Minibinder mutations against a DUF6968 domain-containing protein from Hyphomicrobiales

Target sequence: MIIAERELDYVSQSGKTIPVPVRLYAPEGSGKHWSCRFTIAWPDEVEKSTTYGVDQFQAIILTLQMIGSRLYLSDHHQSGNLYFELPGSGYGFPVPKIMRDVLIGDDKRFDGEG

Starting binder: MAKKLTEKELRKLIKKEAKEIIEKAKKEGTEGKVPDSIKDLFKKYKGYGSEDDIKVFIQMEAEANGIDLDVIVEALESV

Here is the predicted structure of the unmutated complex.
């Protein structure tokens, strides 16, 4: 079950804007073992993974950080052609603290300047 | 006492060592040792940041190098 979705935009080499849906799924599990799935639907592939936590909140939080990490380290981001709403504004996903130097725009202003 | 690493240097080292884990396992036919190598990677670097930050980054790099998610998760949950 999808519990959240955000549509990013990618500008191809031809200048066409292609949507890139990012989807977060409901945590699954019990006790102290919870999984949370996500997908990033790139123009040419669907990237997917799962992050785990000891409860539903930790699984969600760590999965959001994984999404942020995958976006900022992607070739799509590094080419300058990926954006959410406005180029250069960031994506609104957290990253682990060891990655806060990669943040741009609003992400940097609110999360990267401690 | 570990020398203070910048966040960029830490990421480069984890990325390099995660890649070396799978390259060594494939070269030597020792994929069964990959879980222990992931545990050792976490233990080596867990003191350089929060443990959750280190685990998230290790998982990301291990998956990027083709290590099965189930292997990564089991290793990191046991530490």
């Amino acid at each position: 079950m999808i519990i959240a979705e955000r549509e990013l935009d990618y500008v191809s080499q031809s200048g066409k804007t292609i949507p890139v849906p990012v989807r977060l799924y409901a945590p699954e599990g019990s006790g102290k073992h919870w999984s949370c799935r996500f997908t990033i639907a790139w123009p040419d592939e669907v990237e997917k993974s799962t992050t785990y936590g000891v409860d539903q909140f930790q699984a969600i939080i760590l999965t959001l950080q994984m999404i942020g990490s995958r976006l900022y380290l992607s070739d799509h981001h590094q080419s300058g052609n990926l954006y959410f709403e406005l180029p250069g504004s960031g994506y609104g996903f957290p990253v682990p603290k060891i990655m806060r130097d990669v943040l741009i725009g609003d992400d940097k202003r609110f999360d990267g300047e401690g | 006492m570990a020398k203070k690493l910048t966040e960029k240097e830490l990421r480069k080292l984890i990325k390099k060592e995660a890649k070396e884990i799978i390259e060594k396992a494939k070269k030597e036919g020792t994929e069964g040792k990959v879980p222990d190598s992931i545990k050792d990677l976490f233990k080596k670097y867990k003191g350089y940041g929060s443990e959750d930050d280190i685990k998230v980054f290790i998982q990301m790099e291990a998956e990027a190098n083709g290590i099965d998610l189930d292997v990564i998760v089991e290793a990191l949950e046991s530490v």

All structures and binding outcomes here come from computation, and none has been measured experimentally.

1. The first mutant combines V56Q and E63D in binder helix 3. V56 rests against target L62, M66 and P96, while E63 hydrogen-bonds to target S49 and forms a salt bridge with target R70. Predicted binding is much weaker, and the starting design remains the template, the best design so far. No reliable pose emerges. Glutamine may be too polar for the hydrophobic patch, or aspartate too short to reach its partners.

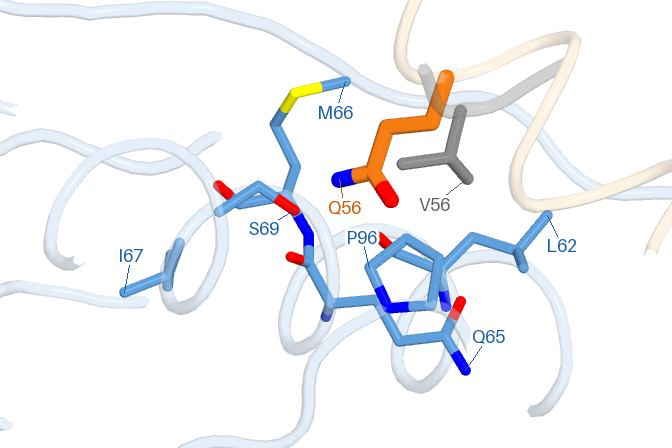
V56Q laid onto the earlier pose near target L62, M66 and P96, with the old side chain gray, the new one orange and target residues blue. Here and below, any dashes link polar atoms that lie close in one sampled model; only those that persist from model to model count as bonds in the text.

2. G49I changes a binder loop, and L76M and E77A change helix 4. G49 and L76 have no steady target contact, and E77 grazes target H33 and Y52. The modelled interaction gets stronger, and all three mutations enter the template. I49 now lies against target I98, while M76 and A77 touch the target only lightly. Binder D53 gains a hydrogen bond to the backbone of target I98, as binder L10 and I54 lose their packing there. Hydrophobic cover from I49 plausibly helps, though its share is not isolated.

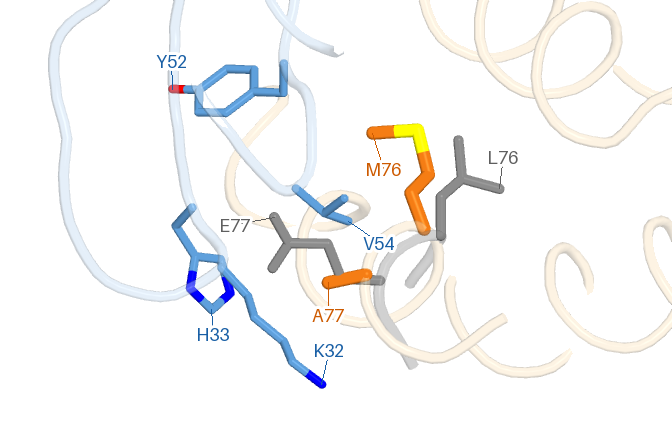
E77A and L76M near target K32, H33, Y52 and V54, with the old binder laid onto the new pose.

3. D53E and M60Y both fall in helix 3. D53 sits against target P96, K97 and I98 and hydrogen-bonds to the backbone of the last two; M60 contacts target M66. The predicted effect is negative. Y60 extends to target R70 and L73, but E53 loses both the packing and the hydrogen bond at target I98. The longer acid may fit that backbone less well, though the bulky tyrosine could also be responsible.

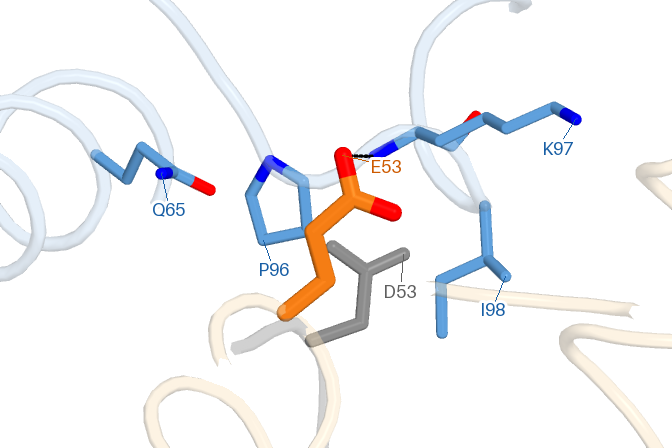
D53E beside target P96, K97 and I98.

4. D53N alone alters the aspartate that binds the backbone of target K97 and I98. Predicted binding is far weaker, with no dependable pose. Asparagine is about the same size but neutral, so the charge probably matters. A short carboxylate is well suited to accepting hydrogen bonds from exposed backbone NH groups near the start of a helix.

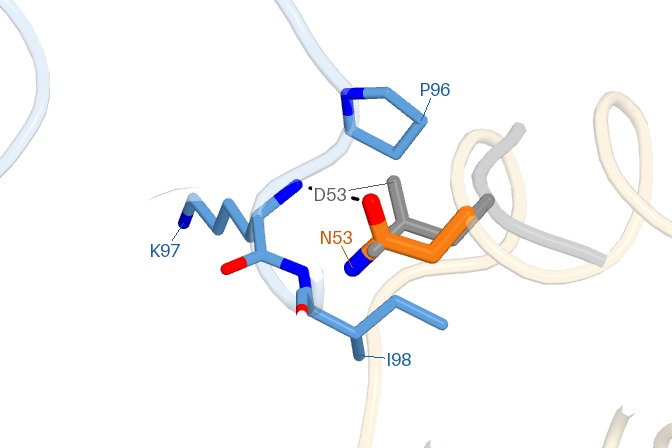
D53N beside target P96, K97 and I98.

5. G32D replaces a glycine in binder helix 2 that has no steady target contact. The predicted effect is positive, and the template takes on D32. The aspartate also stays clear of the target, and binder L69 loses contact with target Y52, so the contacts do not explain the gain. An effect on the binder's own fold or charge is possible.

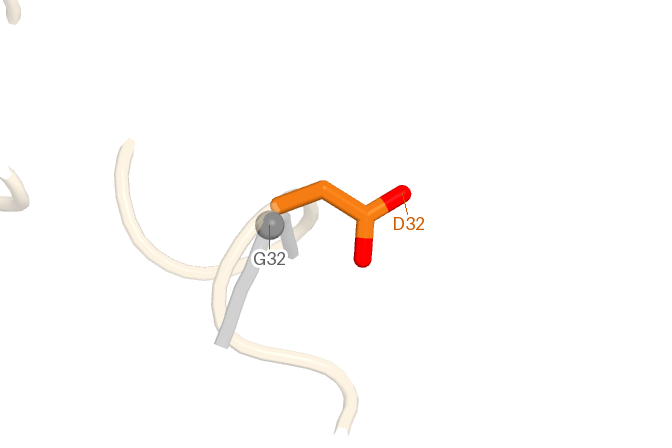
G32D, with no target residue close enough to be drawn.

6. L10V shortens a helix 1 leucine that only brushes target I98. The modelled interaction gets much weaker. V10 has no steady target contact, and among other shifts, binder E7 leaves target I98 and binder K55 loses its hydrogen bond to target Q58. Leucine may help hold the binder's helices in position, a job for which β-branched valine is a poor substitute.

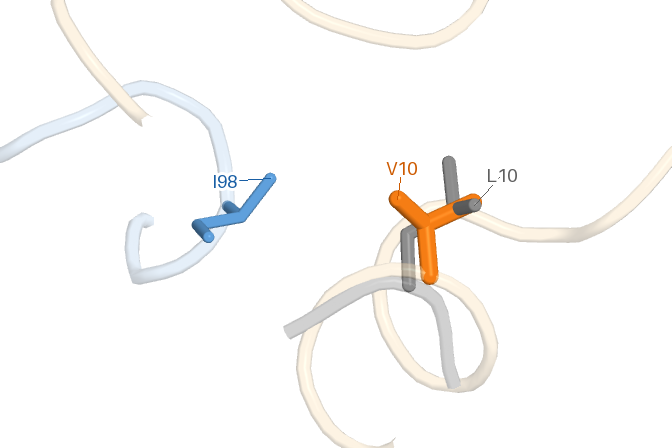
L10V near target I98.

7. L10M puts a flexible, unbranched side chain in place of the same leucine at the edge of target I98. Predicted binding is weaker, though the drop is smaller than with valine. M10 also lacks a steady target contact. Both results suggest that leucine's shape matters beyond its hydrophobicity.

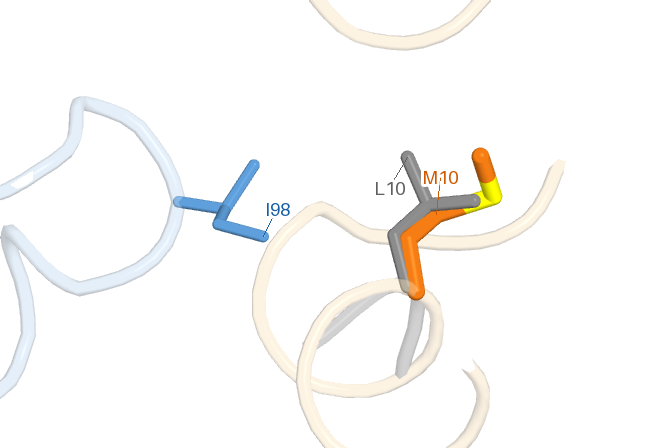
L10M near target I98.

8. This mutant carries R11M, V56T and A77S. R11, in helix 1, lies along target I98 and M99, hydrogen-bonds to the I98 backbone and pairs with target D101. V56 occupies the target's L62, M66 and P96 patch, and A77 makes only glancing contacts. The predicted effect is strongly negative, and the pose is uncertain. Methionine cannot form the salt bridge, and threonine brings a hydroxyl to a nonpolar site; either could be costly.

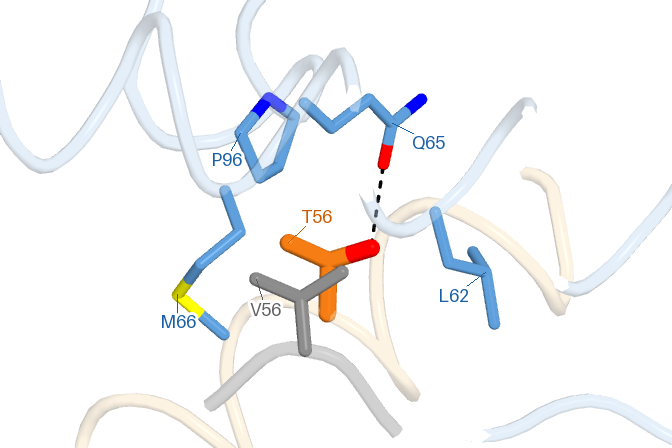
V56T among target L62, Q65, M66 and P96.

9. D52E is paired with G66P. D52, in binder helix 3, hydrogen-bonds to target Q58 and touches target L62; G66 is a loop residue without steady target contact. Predicted binding is stronger, and both mutations join the template. E52 keeps the L62 contact but not the hydrogen bond, P66 stays off the target, and binder L69 regains target Y52. These contacts offer no clear explanation. Proline may stiffen the loop, or glutamate may suit the helix better.

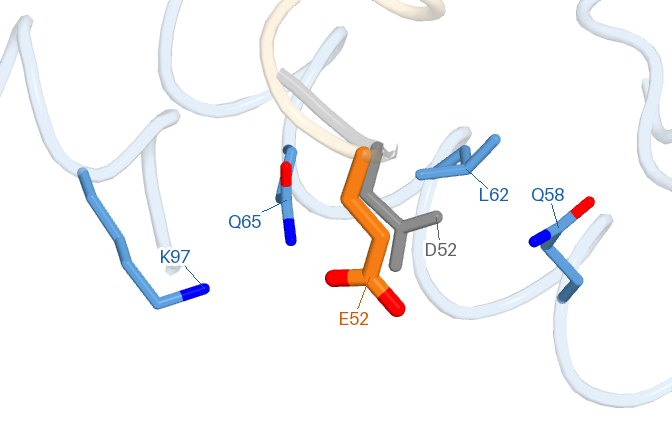
D52E near target Q58, L62, Q65 and K97.

10. M60V changes the helix 3 methionine that leans on target M66. The modelled interaction gets far weaker, and no pose can be trusted. Valine is probably too short to cover M66, and it is less favorable in a helix.

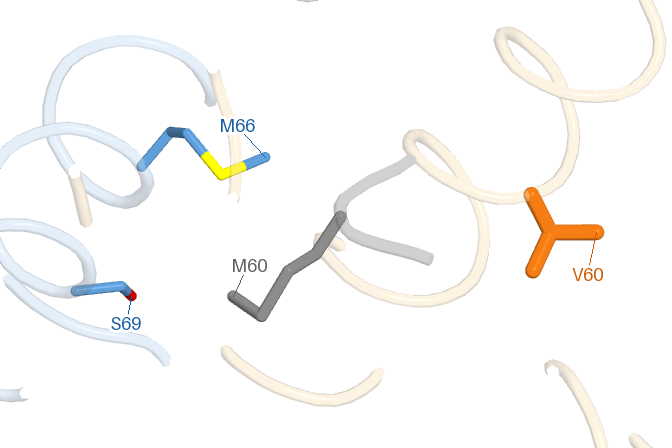
M60V laid onto the earlier pose near target M66 and S69.

11. K55L in helix 3 comes with E74K in helix 4. K55 hydrogen-bonds to target Q58 and lies against target L62, and E74 hydrogen-bonds to target H33. The result is much weaker predicted binding. L55 hardly reaches Q58 or L62, K74 touches H33 without the hydrogen bond, and binder V56 loses target M66. Giving up both polar contacts is a likely cause, but the mutations cannot be separated.

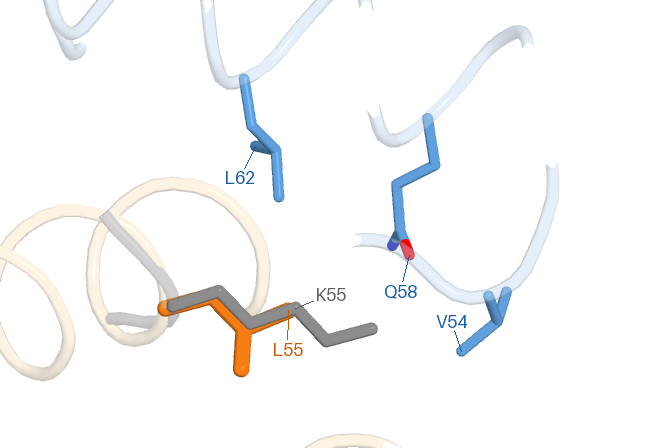
K55L near target V54, Q58 and L62.

12. V73F and E74H alter neighbors in helix 4. V73 nestles against target H33 and Y52, and E74 makes the hydrogen bond to H33. The predicted effect is large and negative. F73 additionally reaches target W34 and G53, but H74 has no steady contact, and binder K55 and V56 lose their respective contacts with target Q58 and L62. The ring may push the binder out of position, or the missing glutamate may be the cost.

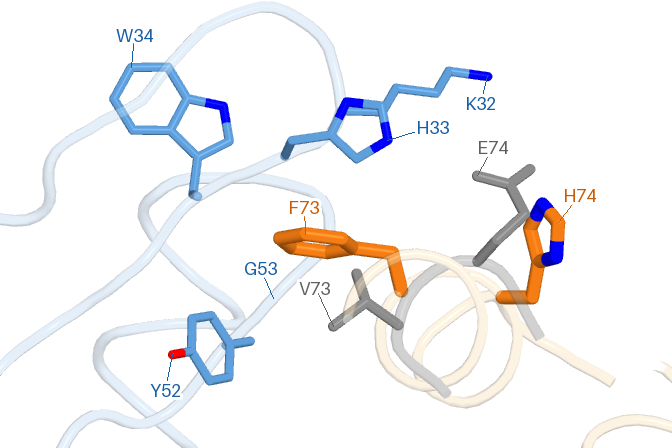
V73F and E74H near target K32, H33, W34, Y52 and G53.

13. This mutant combines Y48N, Q59A and E74R. Y48 is a loop residue with no steady target contact. Q59, in helix 3, lies against target T51 and Y52 and hydrogen-bonds to the Y52 backbone, while E74 binds target H33. Predicted binding is far weaker. The pose shifts, placing A59 by target P96 and M99 and leaving R74 without a steady partner. Binder E7 also loses its salt bridge to target R100. Removing the hydrogen bonds to the target's strands may let the binder slide.

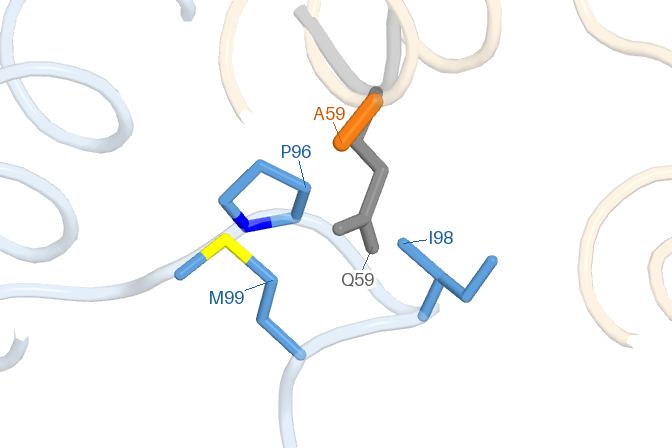
Q59A near target P96, I98 and M99, with the old binder laid onto the new pose.

14. R11L is combined with E52D, a return to the starting residue. R11 binds target I98, M99 and D101, and binder E52 touches target L62. The modelled interaction gets much weaker. D52 recovers its hydrogen bond to target Q58. L11 still contacts I98 and M99 but makes neither the backbone hydrogen bond nor the salt bridge, which may explain much of the drop.

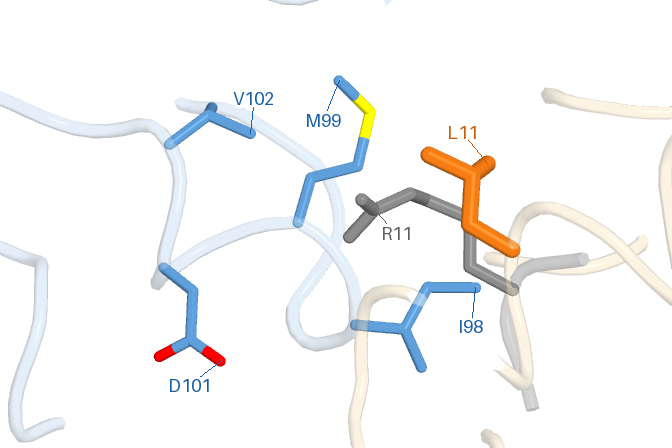
R11L beside target I98, M99, D101 and V102.

15. R11Y alone replaces the arginine that binds the target's I98 backbone, M99 and D101. Here the predicted effect is strongly negative. Y11 covers target I98, M99 and V102 but loses both polar interactions, and binder E74 loses its bond to target H33. As with leucine, hydrophobic contact does not seem to make up for arginine's charged tip.

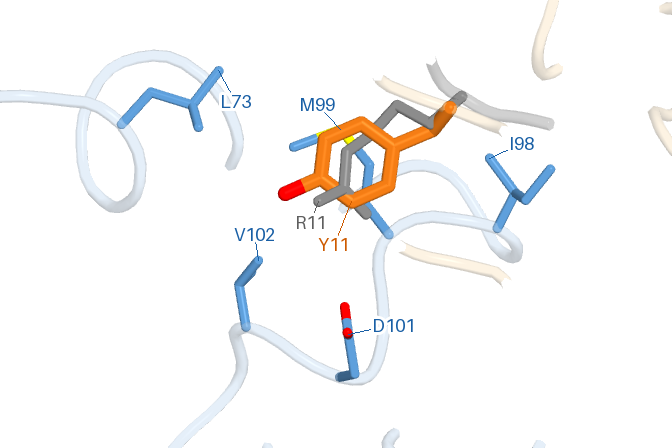
R11Y beside target L73, I98, M99, D101 and V102.

16. I14N, M60A and A77M span helices 1, 3 and 4. I14 skims target I98, M60 contacts target M66, and A77 grazes target K32 and V54. Predicted binding is much weaker, with no reliable pose. Alanine probably leaves M66 uncovered, consistent with M60V, although the other two mutations may contribute.

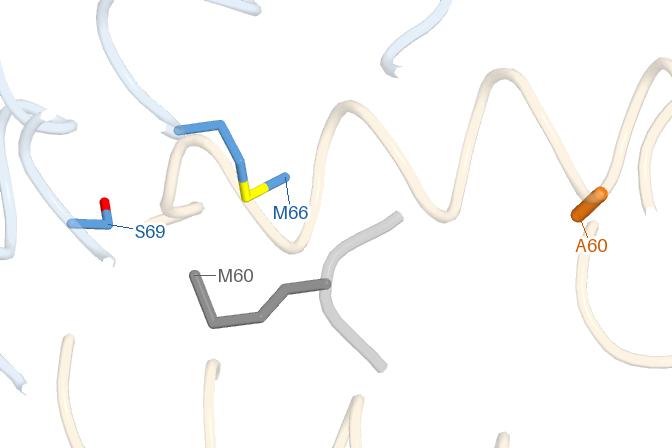
M60A laid onto the earlier pose near target M66 and S69.

The best design is mutant 9, which carries G32D, G49I, D52E, G66P, L76M and E77A. Its predicted binding is far stronger than that of the starting design, and its interface is modelled with confidence.

Final binder: MAKKLTEKELRKLIKKEAKEIIEKAKKEGTEDKVPDSIKDLFKKYKGYISEEDIKVFIQMEAEANPIDLDVIVEAMASV

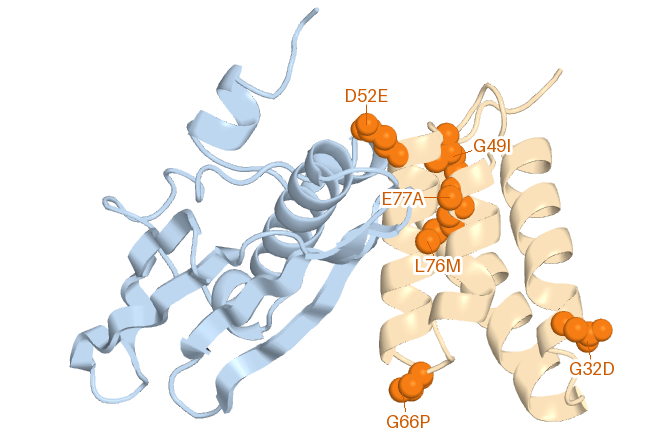
The whole final complex, with the target pale blue, the binder pale orange and side chains that differ from the start shown as orange spheres.

The predictions favor a binder that meets the target's P96 to D101 segment with both charge and hydrophobic cover. Binder D53 supplies a short acid for the backbone and R11 a long base for target D101, and each is supported by a single mutation. Binder E7 pairs with target R100, while I49 and F57 cover target I98. The target's L62 and M66 patch appears to want nonpolar side chains, with valine at binder position 56 and methionine at 60.

Around this center, the favored design keeps hydrogen bonds from binder K55, Q59, E63 and E74 to target Q58, the Y52 backbone, S49 and H33 respectively. Binder E63 also pairs with target R70, and binder L69 and V73 rest on target Y52. Evidence for the mutated positions among these comes only from combined changes.

The predictions argue against removing the charge at binder position 11 or 53, shortening M60, or replacing L10 despite its slight contact. More tentatively, they disfavor polar residues at 56 and larger rings at 60 or 73, where extra contacts come with weaker modelled binding.